Designing an antibody Fv against a RelE/ParE family toxin

The site on this Actinomadura type II toxin posed a problem of mixed chemistry. Nonpolar and aromatic side chains on its strands lay among arginines and beside an acidic loop, so a binder had to cover hydrophobic surface while accommodating both signs of charge. All structures and effects on binding described here were computed predictions, not measurements.

Target sequence: MPRSVRWLAAAWDQLQELPTEMFKDAQRVAGGLMADPCPQDAEPDPEIPDTFIIRTKLIVLFYRLSADEIDIAGVWPDS

Starting Fv: VH: EVQLQQSGAELVKPGASVKLSCTASGFNFLFSRTHWVKQRPEQGLEWIGRIFPFFDDIKYDPKFQGKATITADTSSNSAYLQLSSLTSEDTAVYYCSRTDIPTYKEYWGQGTLVTVSA VL: DIQMTQSPSSLSASLGGKVTITCKASQDVKKVVAWYQHKPGKGPRLLIHYASKLSPGIPSRFSGSGSGRDYSFSISNLEPEDIATYYCLQYLNISTFGGGTKLEIK

Computed backbone of the complex, before any changes:
């Protein structure tokens, strides 16, 4: 069963502050996780299980997987 | 620049408790982890435990279960290590560190000497 | 509990030389291994994380590699400031330091 994507409160606030192209990129990356929750460019967090970082040319996305959900915990500009 | 300031040296009696603090001067505490590390004289480093308040992740080395309690206060950008039932084996320097997300930069405090003496 | 067996416990090397330190984990730690530098009177300094990734601000003469249970750490072009004790750390679930390696430069 595919997981649902949930923007946690901190990440939702960060997303709203991004410039338009970064906002679009963040939405694209987060949406793609529904089909592929561990894409090749996702790096596992070294300490917290099931937690990952994705870096694109525009943004950094910090997320956690559970059985039913993909929790977007943070998003930042990459630079 | 982010710096970690640890509380001052402690001289305490066996059987007592002590609470050490580690405070960041900077902004980024929500997305950081705090680790506590023990170093006894002429001995190596021992990992005590960690806390990441964002996900309620608190973990201890089994050797420190019941000895150490790690807490955090995000409003004061501080983490704490409480050591209970002190013995001479607890005499050590205690370091805190923080690892920030998304940079993964790691910062260390200056260490706090705890001396347990009758 | 995961144990980390670090070798050697001490070593000497010449300025400009290269040294290699190893750690063997008691079980597969999936590259969740870090390397630290520790000098007297200072907090430890993270050099390498996730087996091979340089921490921000760390010179590329420090390197790490490995997978499974077997991990290596190297310093090339040794400088006087590299005199320290070096530790591996595994951090899968809970963390465990290796026993440490004292580096002297002659």
């Amino acid at each position: 069963m595919p997981r649902s994507v949930r923007w946690l409160a901190a990440a939702w606030d960060q997303l709203q502050e991004l410039p338009t192209e970064m906002f679009k990129d963040a939405q694209r990356v987060a949406g793609g996780l529904m089909a592929d929750p561990c894409p090749q460019d996702a790096e596992p967090d070294p300490e917290i299980p099931d937690t990952f970082i994705i870096r694109t040319k525009l943004i950094v996305l910090f997320y956690r997987l559970s059985a039913d959900e993909i929790d977007i915990a943070g998003v930042w500009p990459d630079s | 620049e982010v710096q970690l300031q640890q509380s001052g040296a402690e001289l305490v009696k066996p059987g007592a408790s002590v609470k050490l603090s580690c405070t960041a001067s900077g902004f980024n505490f929500l997305f950081s982890r705090t680790h506590w590390v023990k170093q006894r004289p002429e001995q190596g480093l021992e990992w005590i435990g960690r806390i990441f308040p964002f996900f309620d992740d608190i973990k201890y080395d089994p050797k420190f279960q019941g000895k150490a309690t790690i807490t955090a206060d995000t409003s004061s950008n501080s983490a704490y290590l409480q050591l209970s039932s002190l013995t001479s084996e607890d005499t050590a320097v205690y370091y805190c560190s923080r690892t920030d997300i998304p940079t993964y930069k790691e910062y260390w405090g200056q260490g706090t000497l705890v001396t347990v003496s009758a | 509990d995961i144990q980390m067996t670090q070798s050697p416990s001490s070593l000497s090397a010449s300025l400009g030389g290269k040294v290699t330190i190893t750690c063997k984990a008691s079980q597969d730690v999936k590259k969740v291994v870090a390397w630290y530098q520790h000098k007297p009177g200072k907090g430890p300094r993270l050099l390498i994380h996730y087996a091979s990734k340089l921490s921000p601000g760390i010179p590329s003469r420090f390197s790490g590699s490995g997978s499974g249970r077997d991990y290596s750490f190297s310093i090339s072009n040794l400088e006087p400031e590299d005199i320290a004790t070096y530790y591996c750390l595994q951090y899968l679930n809970i963390s465990t330091f290796g026993g440490g390696t004292k580096l002297e430069i002659k």

Numbering is sequential along each chain. Binder residues carry H: (heavy) or L: (light), and target residues have no prefix. The starting design served as the first lead.

Round 1. H:H35K ranked about level with the current lead and was not kept. In CDR-H1, H:His35 had hydrogen-bonded to Glu47, whereas lysine made no steady contact despite its complementary charge. The bond appeared dispensable, perhaps because H:Arg33 and H:Arg50 also engaged Glu47.

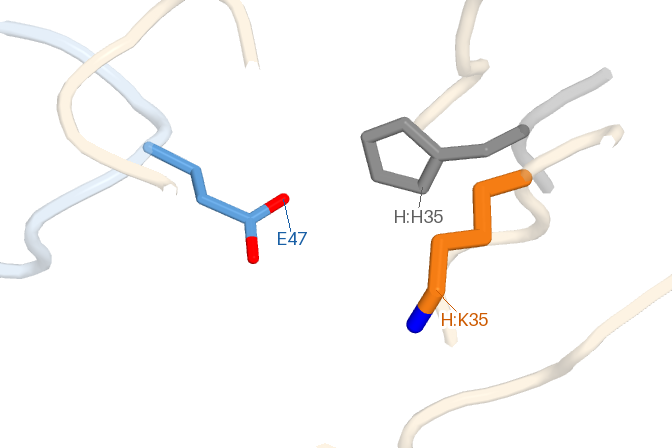
H:H35K beside Glu47, with the old side chain gray, the new one orange and target residues blue. Each close-up shows one of several predicted models, with close polar atoms joined by dashes; only those that persist from model to model count as bonds in the text.

Round 2. H:I101A was predicted to diminish binding sharply and was discarded. From CDR-H3, H:Ile101 had rested against Phe62 and Trp76, but alanine only grazed Arg55. Hydrogen bonds from H:His35 and H:Tyr104 also disappeared. A methyl group was probably too small to cover the aromatic patch.

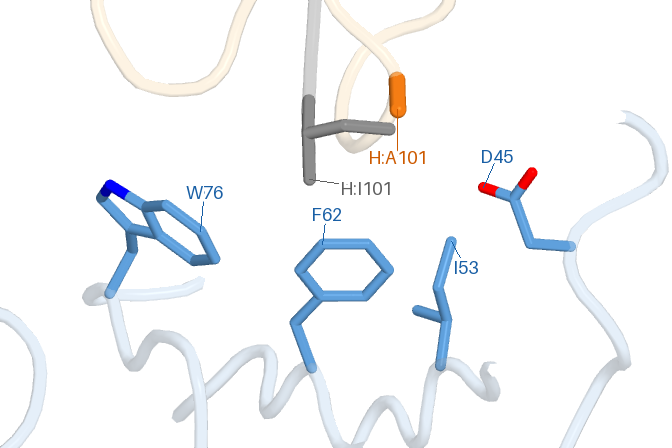
H:I101A with Ile53, Phe62 and Trp76.

Round 3. With H:P102F, the design ranked far worse, so proline stayed. H:Pro102 had lain against Val60 and Trp76 while its backbone hydrogen-bonded to Arg55. The variant could not be placed reliably on the target, leaving the cause uncertain, although proline's compact shape or its restraint of CDR-H3 may have mattered.

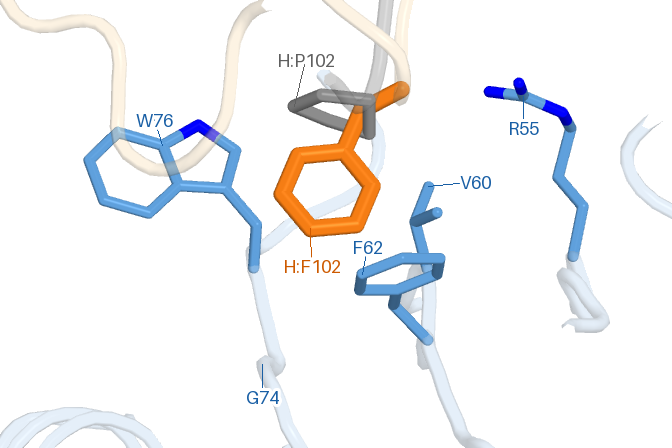
H:P102F with Arg55, Val60 and Trp76.

Round 4. H:Y104R left predicted binding essentially unchanged and was not adopted. In CDR-H3, H:Tyr104 had hydrogen-bonded to Asp45 and touched Pro46 and Ile53. Arginine instead formed a salt bridge with Glu43 but lay against the like-charged Arg55. The new attraction may have been offset by repulsion and the lost tyrosine contacts.

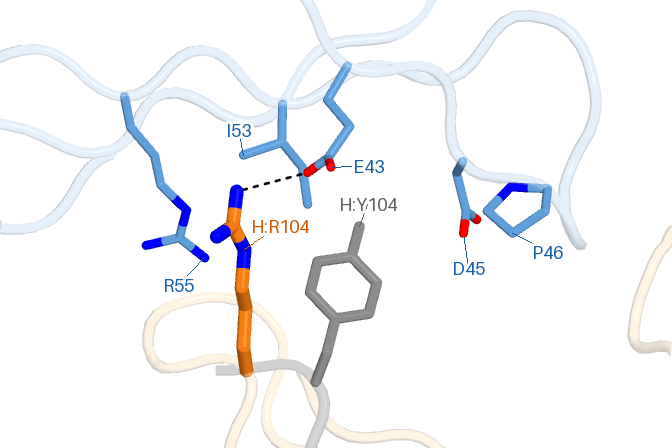
H:Y104R with Glu43, Asp45 and Arg55.

Round 5. H:I101G ranked far worse than the current lead and was dropped. Glycine gave up the packing on Phe62 and Trp76 and made no lasting contact of its own. Together with alanine, it suggested that this position needed nonpolar bulk.

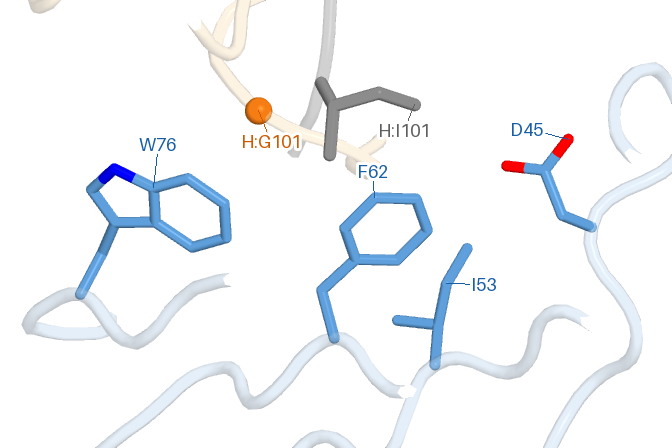
H:I101G with Ile53, Phe62 and Trp76.

Round 6. Little change in rank followed H:I101V, and isoleucine was retained. Valine lost Trp76 but still reached Phe62. Elsewhere, H:Tyr104 gained a hydrogen bond to Glu43 and H:His35 lost its bond to Glu47. Across the three substitutions, a branched side chain large enough to meet Phe62 seemed to be the requirement.

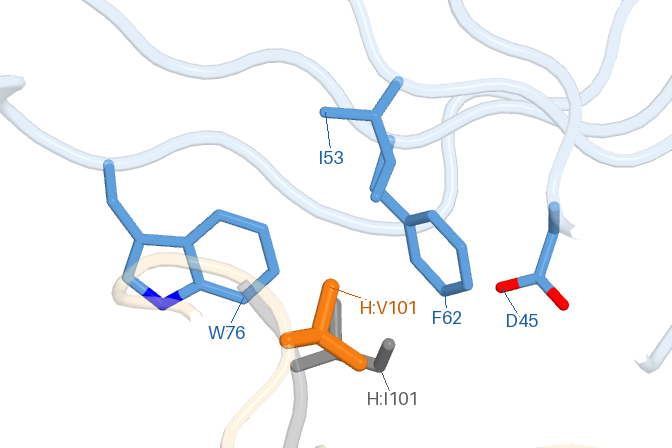
H:I101V with Ile53, Phe62 and Trp76.

Round 7. A large fall in predicted binding accompanied H:F52I, which was rejected. In CDR-H2, H:Phe52 had spanned Ile48 and Phe62, whereas isoleucine reached only Ile48, and H:Arg50 no longer packed against Glu47. Hydrophobicity alone appeared insufficient, and the ring's reach to Phe62 was probably important.

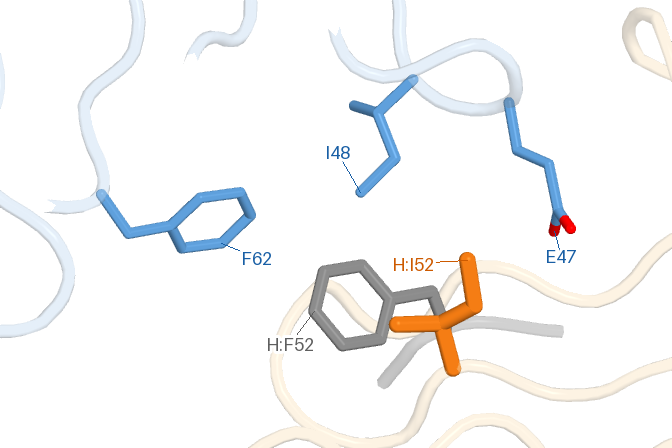
H:F52I with Glu47, Ile48 and Phe62.

Round 8. H:D57W ranked worse and was set aside. H:Asp57, in CDR-H2, had touched only Ile48, while tryptophan also covered Glu47 and Pro49. However, H:Phe31 lost Ala73 and Gly74, and H:Pro102 lost Val60. Extra bulk against the acidic loop may have unsettled the fit on the strands.

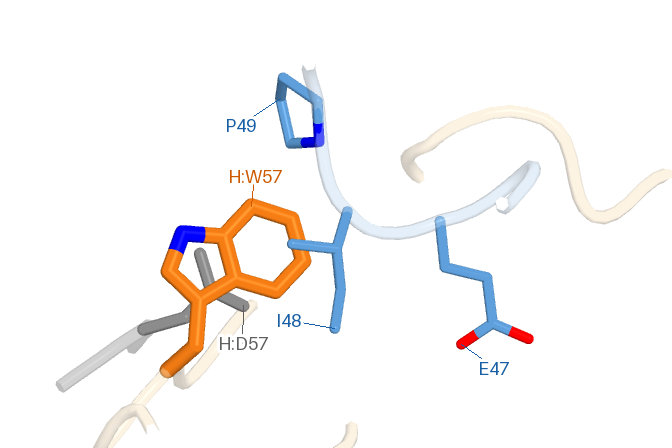
H:D57W with Glu47, Ile48 and Pro49.

Round 9. H:F54I was predicted to boost binding, and this variant became the current lead. The CDR-H2 phenylalanine had packed against Leu8 and Ala73, whereas isoleucine merely brushed Ala10 and Ala73. H:Phe31 gained Gln14, but H:Tyr104 lost Ile53 and L:Lys53 lost its salt bridge with Glu43. These contacts did not readily explain the gain, though a smaller side chain may have let its neighbours settle better.

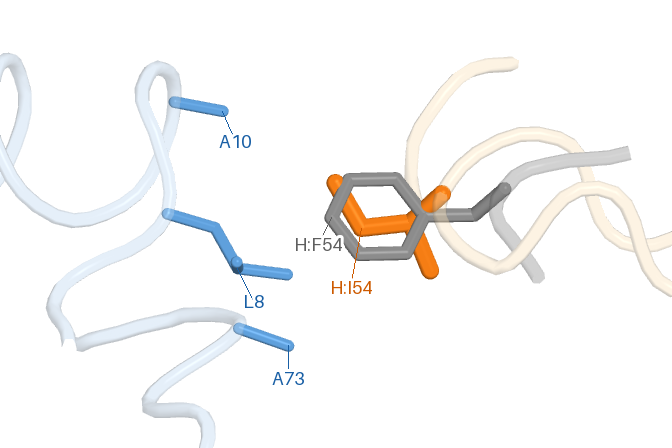
H:F54I with Leu8, Ala10 and Ala73.

Round 10. Against the new lead, H:P102V ranked worse and was not retained. Valine preserved the backbone bond to Arg55 and the contact with Trp76, but it lost Val60, and H:Tyr104 lost its hydrogen bond to Asp45. As with phenylalanine, removing the proline ring may have altered how CDR-H3 sat.

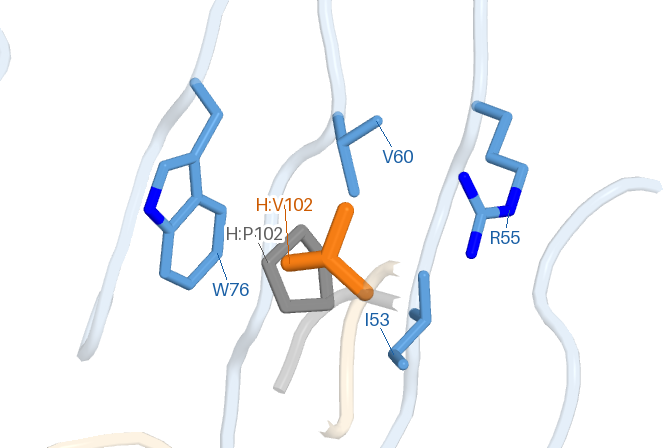
H:P102V with Arg55, Val60 and Trp76.

Round 11. H:F31W ranked better and was carried forward alongside H:F54I. In CDR-H1, H:Phe31 had contacted Ala10, Gln14, Gly74 and Trp76. Tryptophan kept all but Gly74 and added a hydrogen bond to the backbone of Ala73, while H:Ile54 came to rest on Leu8 and H:Asp57 left Ile48. The indole probably suited this spot because it combines an aromatic face with an NH donor, which phenylalanine lacks.

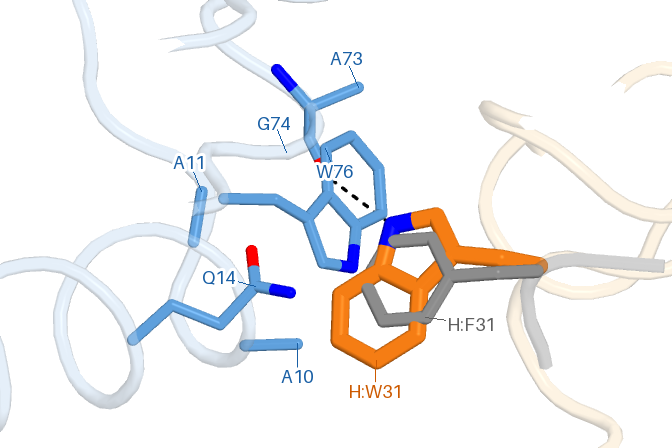
H:F31W with Ala10, Gln14, Ala73 and Trp76.

Round 12. Repeated on the doubly mutated lead, H:P102V was again predicted to diminish binding and was discarded. Valine once more held Arg55 and Trp76 but missed Val60. The surrounding changes differed this time, with L:Asn93 gaining a backbone bond to Pro46 and H:His35 losing its bond to Glu47. The recurring loss of Val60 pointed to a close fit specific to proline.

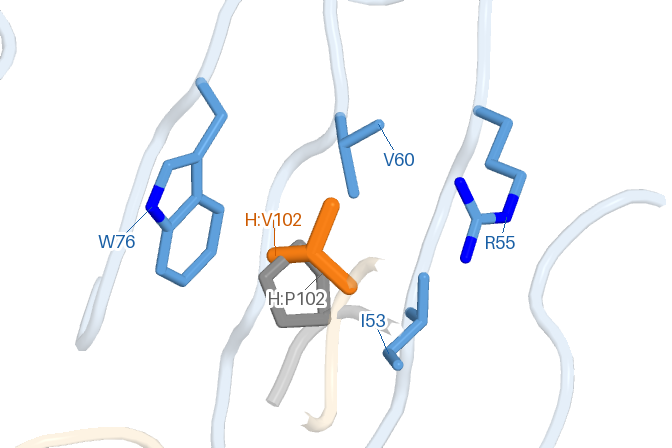
H:P102V with Ile53, Arg55, Val60 and Trp76.

Round 13. H:F55R ranked far worse, leaving the current lead in place. From CDR-H2, H:Phe55 had covered Leu8, Thr51, Phe62, Arg64 and Ala73. No trustworthy binding geometry emerged for the variant. A positive charge was plausibly ill suited to a largely nonpolar patch bordered by Arg64.

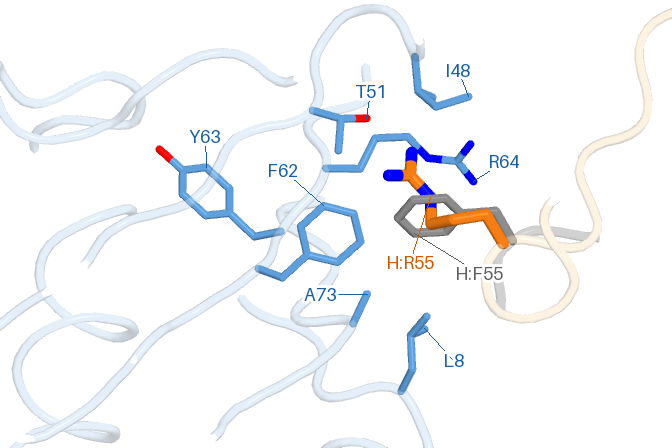
H:F55R, laid onto the earlier design's pose, with Leu8, Phe62, Arg64 and Ala73.

Round 14. The ranking hardly moved with L:N93G, which was not taken up. In CDR-L3, L:Asn93 had touched Pro49 and formed a backbone-to-backbone hydrogen bond with Glu47. Glycine made only glancing contact with Pro46 and Glu47, suggesting that the original interactions contributed little.

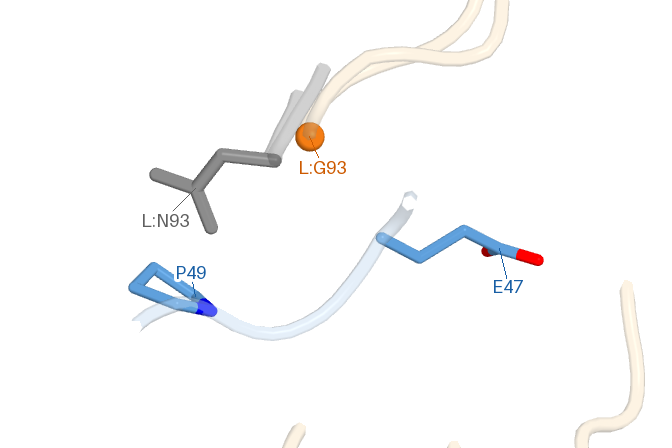
L:N93G with Glu47 and Pro49.

Round 15. H:F55L ranked on a par with the current lead and did not replace it. Leucine lost Leu8, Thr51 and Ala73 but kept Phe62 and Arg64, reached Ile48 and made a backbone hydrogen bond to Arg64. Read alongside the arginine result, this implied that the position needed hydrophobic character but not necessarily a ring.

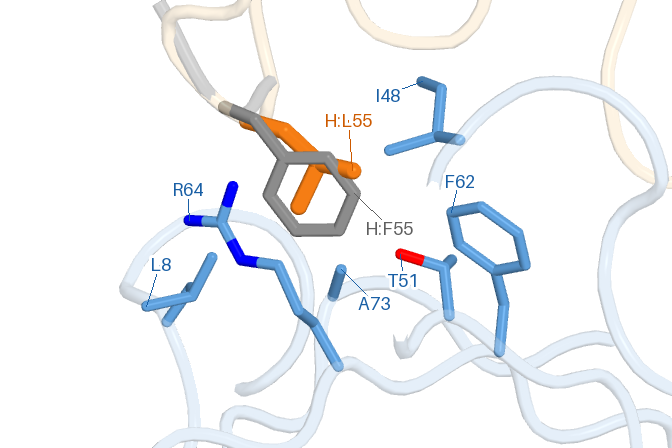
H:F55L with Ile48, Phe62 and Arg64.

The best design overall was that of round 11, carrying H:F54I + H:F31W. It ranked far better than the starting Fv, and its interface was predicted with confidence.

Final Fv: VH: EVQLQQSGAELVKPGASVKLSCTASGFNFLWSRTHWVKQRPEQGLEWIGRIFPIFDDIKYDPKFQGKATITADTSSNSAYLQLSSLTSEDTAVYYCSRTDIPTYKEYWGQGTLVTVSA VL: DIQMTQSPSSLSASLGGKVTITCKASQDVKKVVAWYQHKPGKGPRLLIHYASKLSPGIPSRFSGSGSGRDYSFSISNLEPEDIATYYCLQYLNISTFGGGTKLEIK

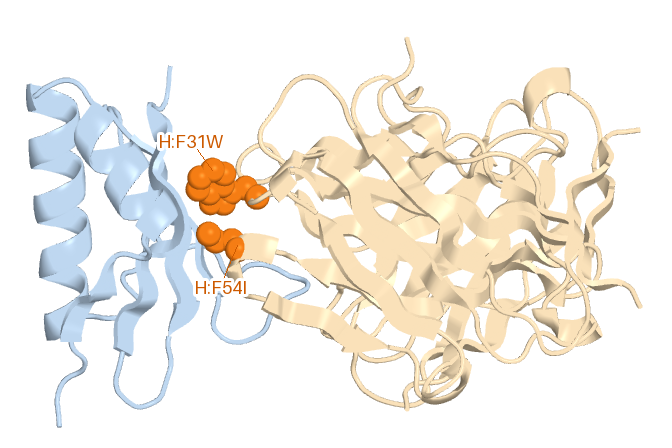
The whole final complex, with the target pale blue, the binder pale orange and side chains that differ from the start as orange spheres.

Taken together, the predictions favored a binder that covered Phe62 and Trp76 with well-fitted nonpolar side chains: phenylalanine at H:52, isoleucine or valine at H:101, phenylalanine or leucine at H:55, and proline at H:102 against Val60 and Trp76. Toward the helix, they preferred tryptophan at H:31, bonded to the Ala73 backbone, and isoleucine over phenylalanine at H:54. H:Arg33 and H:Arg50 supplied salt bridges to the acidic loop in the final model, although neither was varied, and H:35, H:104 and L:93 each tolerated the one substitution tried. The predictions argued against shrinking H:101 to alanine or glycine, giving up the rings at H:52 or H:102, placing a positive charge at H:55 beside Arg64, and adding tryptophan's bulk at H:57.